Target, an NlpC/P60 domain-containing protein: MIEVNDLIGTPYKDHGRDKGGYDCYGLCIEVARRAGYRLDDVYYEDHSVHLSRLHAPTLNVHKIDAPKEGALLEMETHTEAGTELHIGVCLNETEFIHMTRLGCRVNRIGTFKVRGIYGIDTRL

Starting antibody Fv: VH: QITLKESGPTLVKPTQTLTLTCTVSGFSLTTSAINWIRQPPGKALEWLGVINPPGHARYNAAFMSRLTITKDNSKNQVVLTMNNMDPVDTATYYCARFDFESDVNGLDYWGQGTLVTVSS VL: DIQMTQSPSSLSASVGDRVTITCKASQDIYDDLAWYQQKPGKAPKLLIYDASTRFTGVPDRFSGSGYGTDFTFTISSLQPEDIATYFCQQVEDYPLTFGQGTKLEIK

In silico complex, binder last:
Amino acid sequence: MIEVNDLIGTPYKDHGRDKGGYDCYGLCIEVARRAGYRLDDVYYEDHSVHLSRLHAPTLNVHKIDAPKEGALLEMETHTEAGTELHIGVCLNETEFIHMTRLGCRVNRIGTFKVRGIYGIDTRL
Amino acid sequence: QITLKESGPTLVKPTQTLTLTCTVSGFSLTTSAINWIRQPPGKALEWLGVINPPGHARYNAAFMSRLTITKDNSKNQVVLTMNNMDPVDTATYYCARFDFESDVNGLDYWGQGTLVTVSS
Amino acid sequence: DIQMTQSPSSLSASVGDRVTITCKASQDIYDDLAWYQQKPGKAPKLLIYDASTRFTGVPDRFSGSGYGTDFTFTISSLQPEDIATYFCQQVEDYPLTFGQGTKLEIK
Repeated sequence: MIEVNDLIGTPYKDHGRDKGGYDCYGLCIEVARRAGYRLDDVYYEDHSVHLSRLHAPTLNVHKIDAPKEGALLEMETHTEAGTELHIGVCLNETEFIHMTRLGCRVNRIGTFKVRGIYGIDTRL
Repeated sequence: QITLKESGPTLVKPTQTLTLTCTVSGFSLTTSAINWIRQPPGKALEWLGVINPPGHARYNAAFMSRLTITKDNSKNQVVLTMNNMDPVDTATYYCARFDFESDVNGLDYWGQGTLVTVSS
Repeated sequence: DIQMTQSPSSLSASVGDRVTITCKASQDIYDDLAWYQQKPGKAPKLLIYDASTRFTGVPDRFSGSGYGTDFTFTISSLQPEDIATYFCQQVEDYPLTFGQGTKLEIK
């Protein structure tokens, strides 16, 4: 079971990689590490939404059929400008942790439309 | 049972500092944020600020120079300090919870509020 | 900051009437919109979150709809105990902001 209580409510910080703040991808790296996986960090310039493309050839992930502890969730959010991608990490089969503008939060899987579920290739 | 209760003085003089304590029960300050909101008599609600689970506070810019929000997780207490009170600050002050572990996306529980009167 | 404009500011209706209150955000807040009921002398109570989801224990005569910037709150059949002021609030980003409120009275 992944211990995440100390991450809850942690503020959003663009390119953040510690408890002073995470962005969406930075949170996923830390939670994956706690689950026993190394999710490779990648460079991106701006708002992390564009870097949520988990099926890019350079990411160390593989698609799976069902949520499990430590799996990545790729989800959709819908704006007036169109569909945006959002990411989080499964804590178990029913819950995931992710970053919001108000802070790091736990929600039930299905709160957003799930686009894909991914296992992380590299074990620690 | 989830409860929040505001406590502190109900009368302060202009220029004095207001200190209010929100005491919570039935949930943890390590997973919920506490927001401070006030309501002048007969007027709209005004958000003052918040303290999040890790202890980061954010403030409404209109009050930022006068506000401090702190907490003690082990005592289940959140403290609002507001300097240089003025009669226009007369309002009912509320604390309210935002829970980061539920699907509820709103201020789900509020204290009863405490009326603070600022007058000479 | 995200401004919330609520209308009407007051409303008078009869028991059994359908009541509609609107709220407009100054920018896209998706469905990050909550509705509160505040009875005289009491703290607000959460009724609706995520624009349309009823909070626990809220009667199904209360409903909400909307996405983006335009939101609607409805009481399908007004009851005497529904006399209150109703507020919308955005929870998309800090600072959190409220509508000005709608005072509901019964004829």

Numbering is sequential along each chain. In the starting model, heavy-chain CDR-H3 lies along the target strand G103–R108, and CDR-H2 covers the target loop I8–P11. The light chain meets target R101, L102 and H78–E80. All structures and outcomes come from computational prediction, with nothing measured in the laboratory.

Judged against the starting design, heavy-chain E101T confers greatly improved predicted binding. This CDR-H3 position rests against target I8 before and after the edit, while heavy-chain T31 loses its contact with I8. A small, neutral, branched side chain plausibly suits that hydrophobic neighbour better than a carboxylate does. The candidate becomes the incumbent.

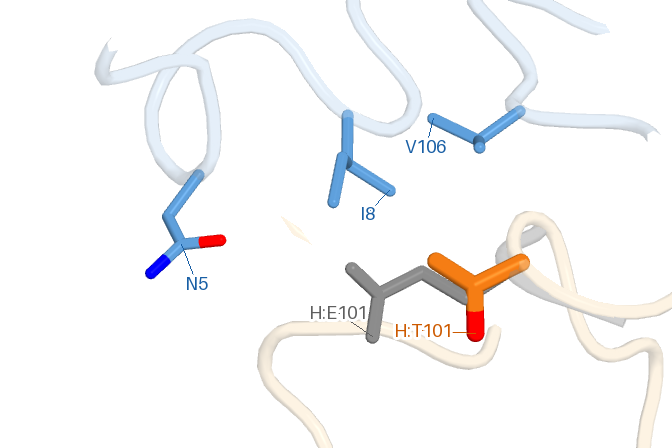
Heavy-chain E101T, with the old side chain in gray, the new one in orange and target N5, I8 and V106 in blue. Here and below, any dashes link polar atoms that lie close in one sampled model; the text counts only contacts that most of the models share.

For heavy-chain F98E, the computed result is a large loss of binding relative to the incumbent. The phenylalanine lies against target L102 and R105, whereas the glutamate candidate cannot be placed reliably on the target. A charge complementary to arginine seems a poor substitute for the ring's packing.

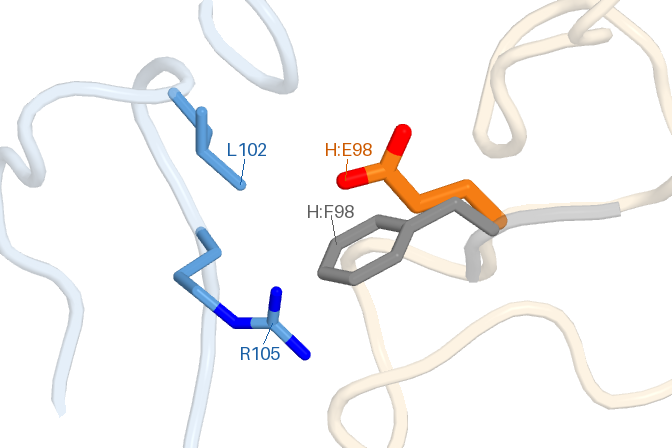
Heavy-chain F98E with target L102 and R105.

Heavy-chain N52F is flagged for a large predicted affinity loss. In CDR-H2, the asparagine only grazes target G9, while phenylalanine packs against G9 and P11. Heavy-chain T31 and P54 also gain contacts with target I8 and T10, respectively. These added contacts do not explain the loss, and the edit is dropped.

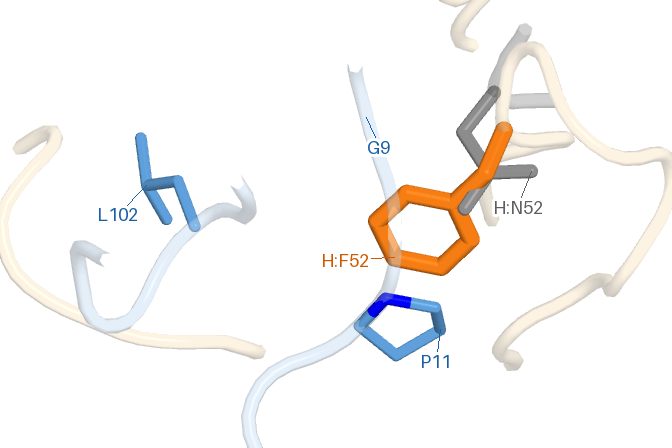
Heavy-chain N52F with target G9, P11 and L102.

Bearing light-chain D93Q, the binder is expected to bind less strongly than the incumbent. Both side chains sit against target R101 from CDR-L3, so the cost may come from removing a negative charge beside the arginine.

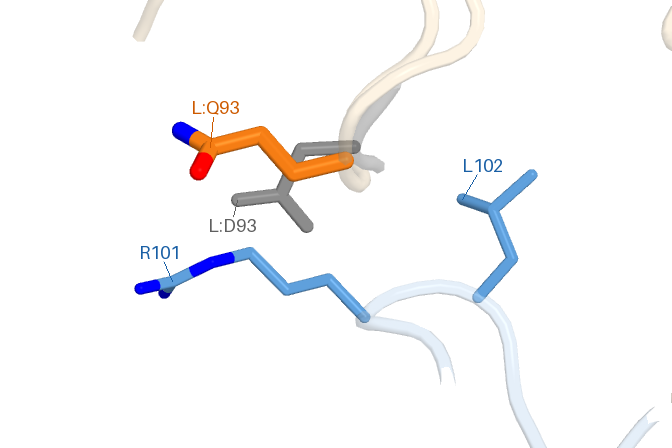
Light-chain D93Q with target R101 and L102.

Compared with the incumbent, heavy-chain D103T confers sharply diminished predicted binding. Aspartate hydrogen-bonds to target N107 and the backbone of R108, and also packs against R108. Threonine keeps only a glancing contact with N107, probably because its short, branched side chain cannot position an acceptor for those bonds.

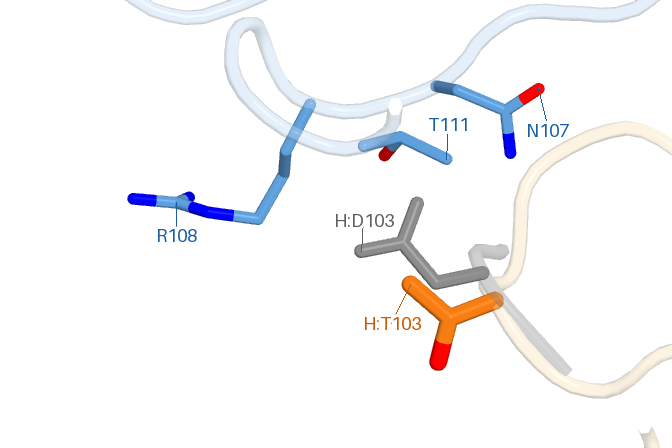
Heavy-chain D103T with target N107, R108 and T111.

When heavy-chain N52D and S102H are examined together, the result is a loss of modelled binding. Aspartate 52 stays at the margin of target G9 and P11. Histidine 102 keeps the backbone hydrogen bond to target R105 but lacks the one to N107, and heavy-chain T31 regains contact with target I8. The missing bond may matter, but neither edit is isolated, and neither is kept.

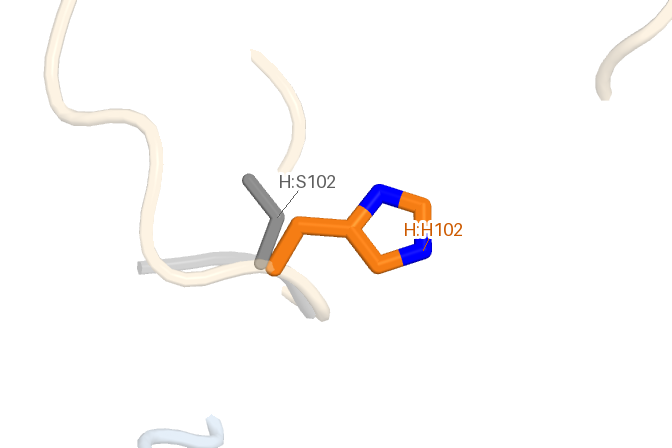
Heavy-chain S102H, with no target residue near enough to be drawn.

Heavy-chain F98Y registers as making little difference to predicted affinity. Tyrosine retains the packing against target L102 and hydrogen-bonds to R105 where phenylalanine packs against it. Backbone hydrogen bonds disappear from heavy-chain D99 and V104 to target R105, and from heavy-chain S102 to target N107, perhaps offsetting the new bond. The incumbent keeps F98.

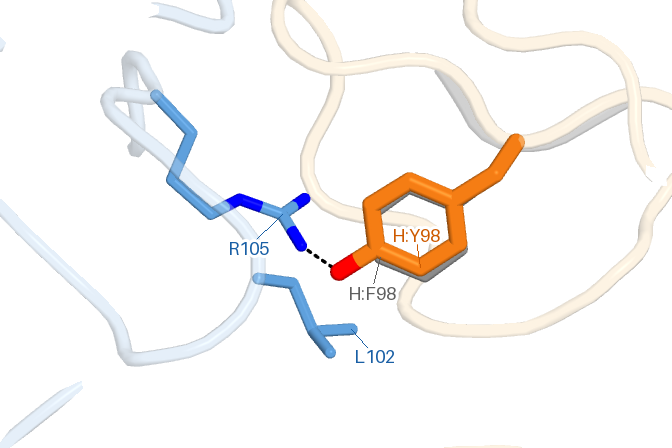
Heavy-chain F98Y with target L102 and R105.

Carrying heavy-chain V104D and light-chain D93E, the binder is predicted to hold the target less tightly. Heavy-chain position 104 loses its backbone hydrogen bond to target R105 and now only brushes that residue. Light-chain E93 adds a salt bridge to target R101, and heavy-chain T31 contacts target I8. The disturbance at R105 may outweigh these gains, although the two edits cannot be judged separately.

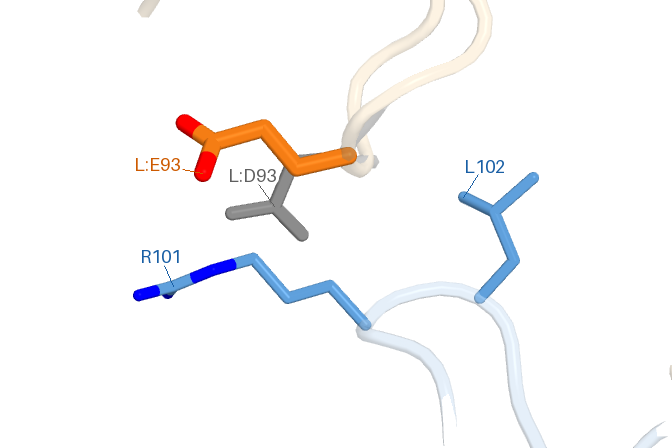
Light-chain D93E with target R101 and L102.

Against the incumbent, heavy-chain D103E confers essentially no change in computed binding. Glutamate preserves the hydrogen bonds to target N107 and the R108 backbone, adding packing against N107 and a bond to T111. The longer acid appears to fill the same role, and the incumbent stands.

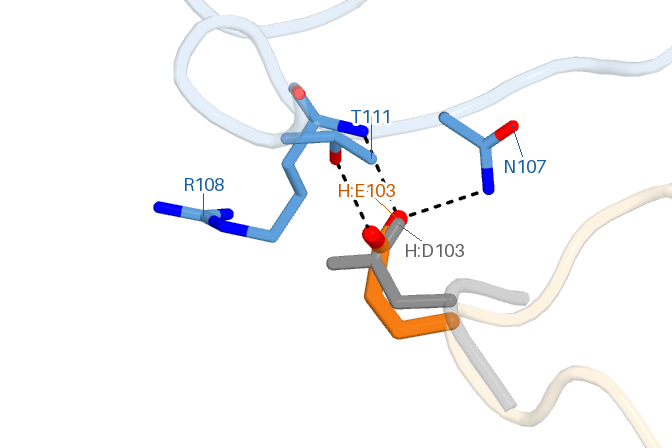
Heavy-chain D103E with target N107, R108 and T111.

For the candidate combining heavy-chain F98E and D103Q, the predicted result is a large loss of binding. No dependable bound arrangement emerges, so the contacts with target L102, R105, N107 and R108 cannot be followed. F98E behaves this way alone and could account for the outcome.

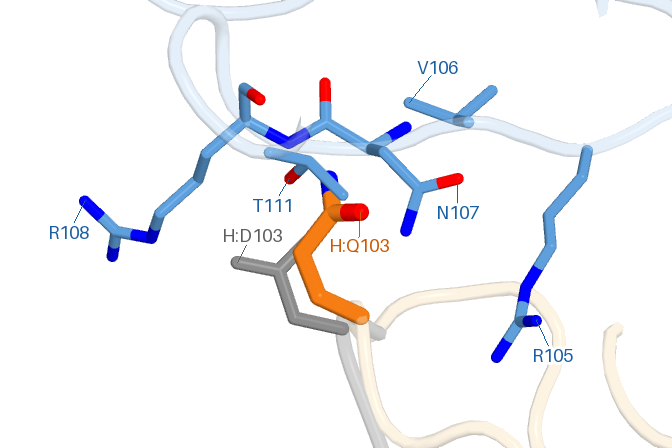
Heavy-chain D103Q, with the candidate laid onto the incumbent's pose, beside target R105–R108 and T111.

Heavy-chain D103Q alone is flagged as roughly neutral for predicted affinity. Glutamine maintains the bonds to target N107 and the R108 backbone and reaches T111. Heavy-chain N105 gains packing against target R105, while heavy-chain S102 loses its bond to target N107. Hydrogen bonding thus seems more important than charge at position 103, which further implicates F98E in the preceding candidate. The incumbent is unchanged.

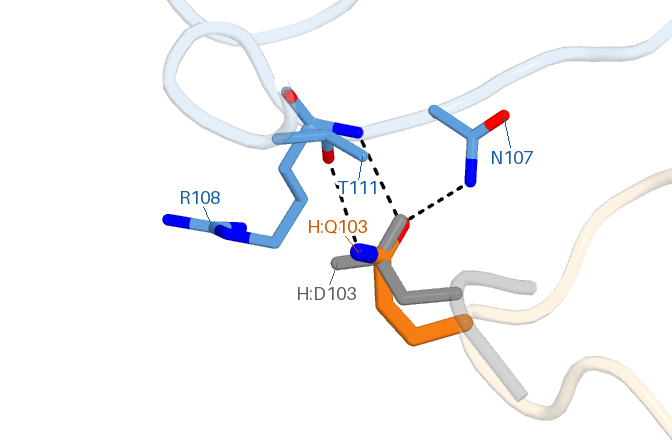
Heavy-chain D103Q with target N107, R108 and T111.

With heavy-chain P54G and D103W, the binder is expected to bind far less strongly, and its placement on the target is uncertain. In the incumbent, the proline rests on target G9 and the aspartate bonds to target N107 and R108. Glycine may loosen CDR-H2, and bulky tryptophan lacks a side-chain acceptor, but each edit's share of the loss is unknown.

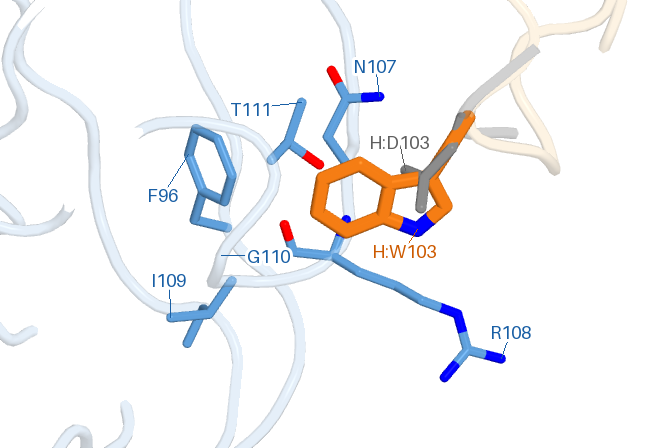
Heavy-chain D103W, with the candidate laid onto the incumbent's pose, beside target F96 and N107–T111.

Judged against the incumbent, heavy-chain A33G with light-chain Y30S confers improved predicted binding. Heavy-chain position 33 has no persistent target contact in either form. Light-chain Y30 packs against target T79 and E84 and hydrogen-bonds to E84, whereas serine merely skims target H78. The contacts do not account for the gain, and neither edit can be credited alone. Both are carried into the new incumbent.

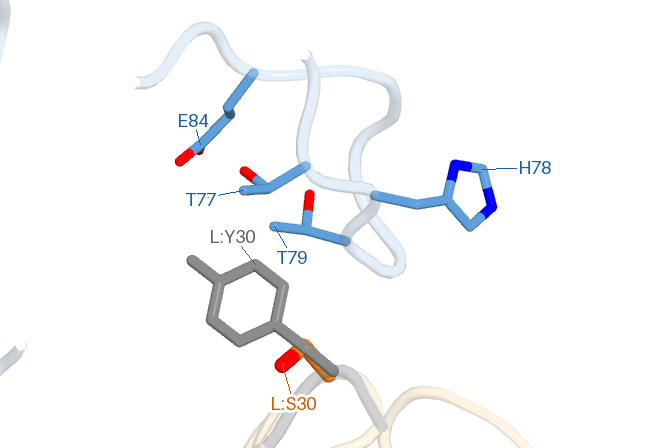
Light-chain Y30S with target T77, H78, T79 and E84.

Examined for binding, heavy-chain F100H shows a large computed loss relative to that incumbent. Phenylalanine contacts target I8, G9, L102, G103 and R105, spanning loop and strand. Histidine keeps I8, G9 and the main-chain hydrogen bond with target V106, and adds a bond to the target C104 backbone, but loses the remaining packing. The smaller, more polar ring probably fills this site less well, and the edit is dropped.

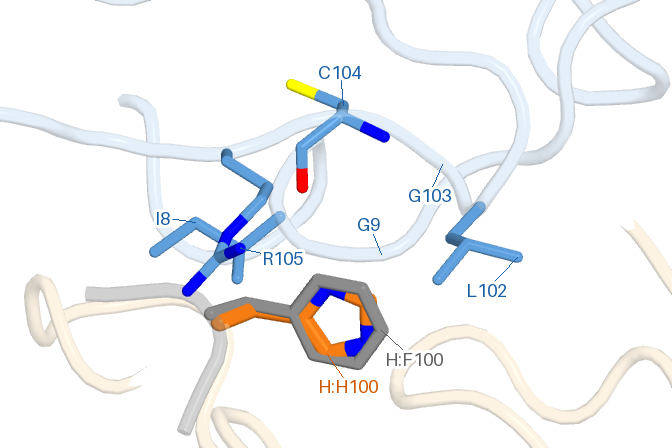
Heavy-chain F100H with target I8, G9 and L102–R105.

The best design overall carries heavy-chain A33G and E101T with light-chain Y30S. Its interface is confidently modelled, and its predicted binding is far better than that of the start.

Final sequence: VH: QITLKESGPTLVKPTQTLTLTCTVSGFSLTTSGINWIRQPPGKALEWLGVINPPGHARYNAAFMSRLTITKDNSKNQVVLTMNNMDPVDTATYYCARFDFTSDVNGLDYWGQGTLVTVSS VL: DIQMTQSPSSLSASVGDRVTITCKASQDISDDLAWYQQKPGKAPKLLIYDASTRFTGVPDRFSGSGYGTDFTFTISSLQPEDIATYFCQQVEDYPLTFGQGTKLEIK

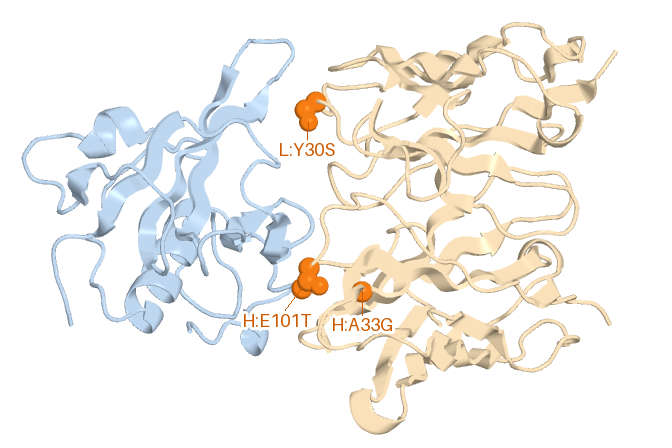
The final complex, with the target in pale blue, the binder in pale orange and side chains that differ from the start as orange spheres.

Against this target, the predictions favor a CDR-H3 that hydrogen-bonds along target R105–R108 and covers the nonpolar side chains of I8 and L102. On the heavy chain, that means phenylalanine or tyrosine at 98, phenylalanine at 100, threonine over glutamate at 101, and an acceptor such as aspartate, glutamate or glutamine at 103. Light-chain 93 does better as aspartate than glutamine beside target R101, and small residues at heavy-chain 33 and light-chain 30 are favored as a pair.

The predictions disfavor heavy-chain glutamate at 98, histidine at 100, threonine at 103 and phenylalanine at 52. Heavy-chain P54, S102 and V104 are safest retained, although that evidence comes only from paired edits. Added contacts alone are an unreliable guide to predicted binding at this site.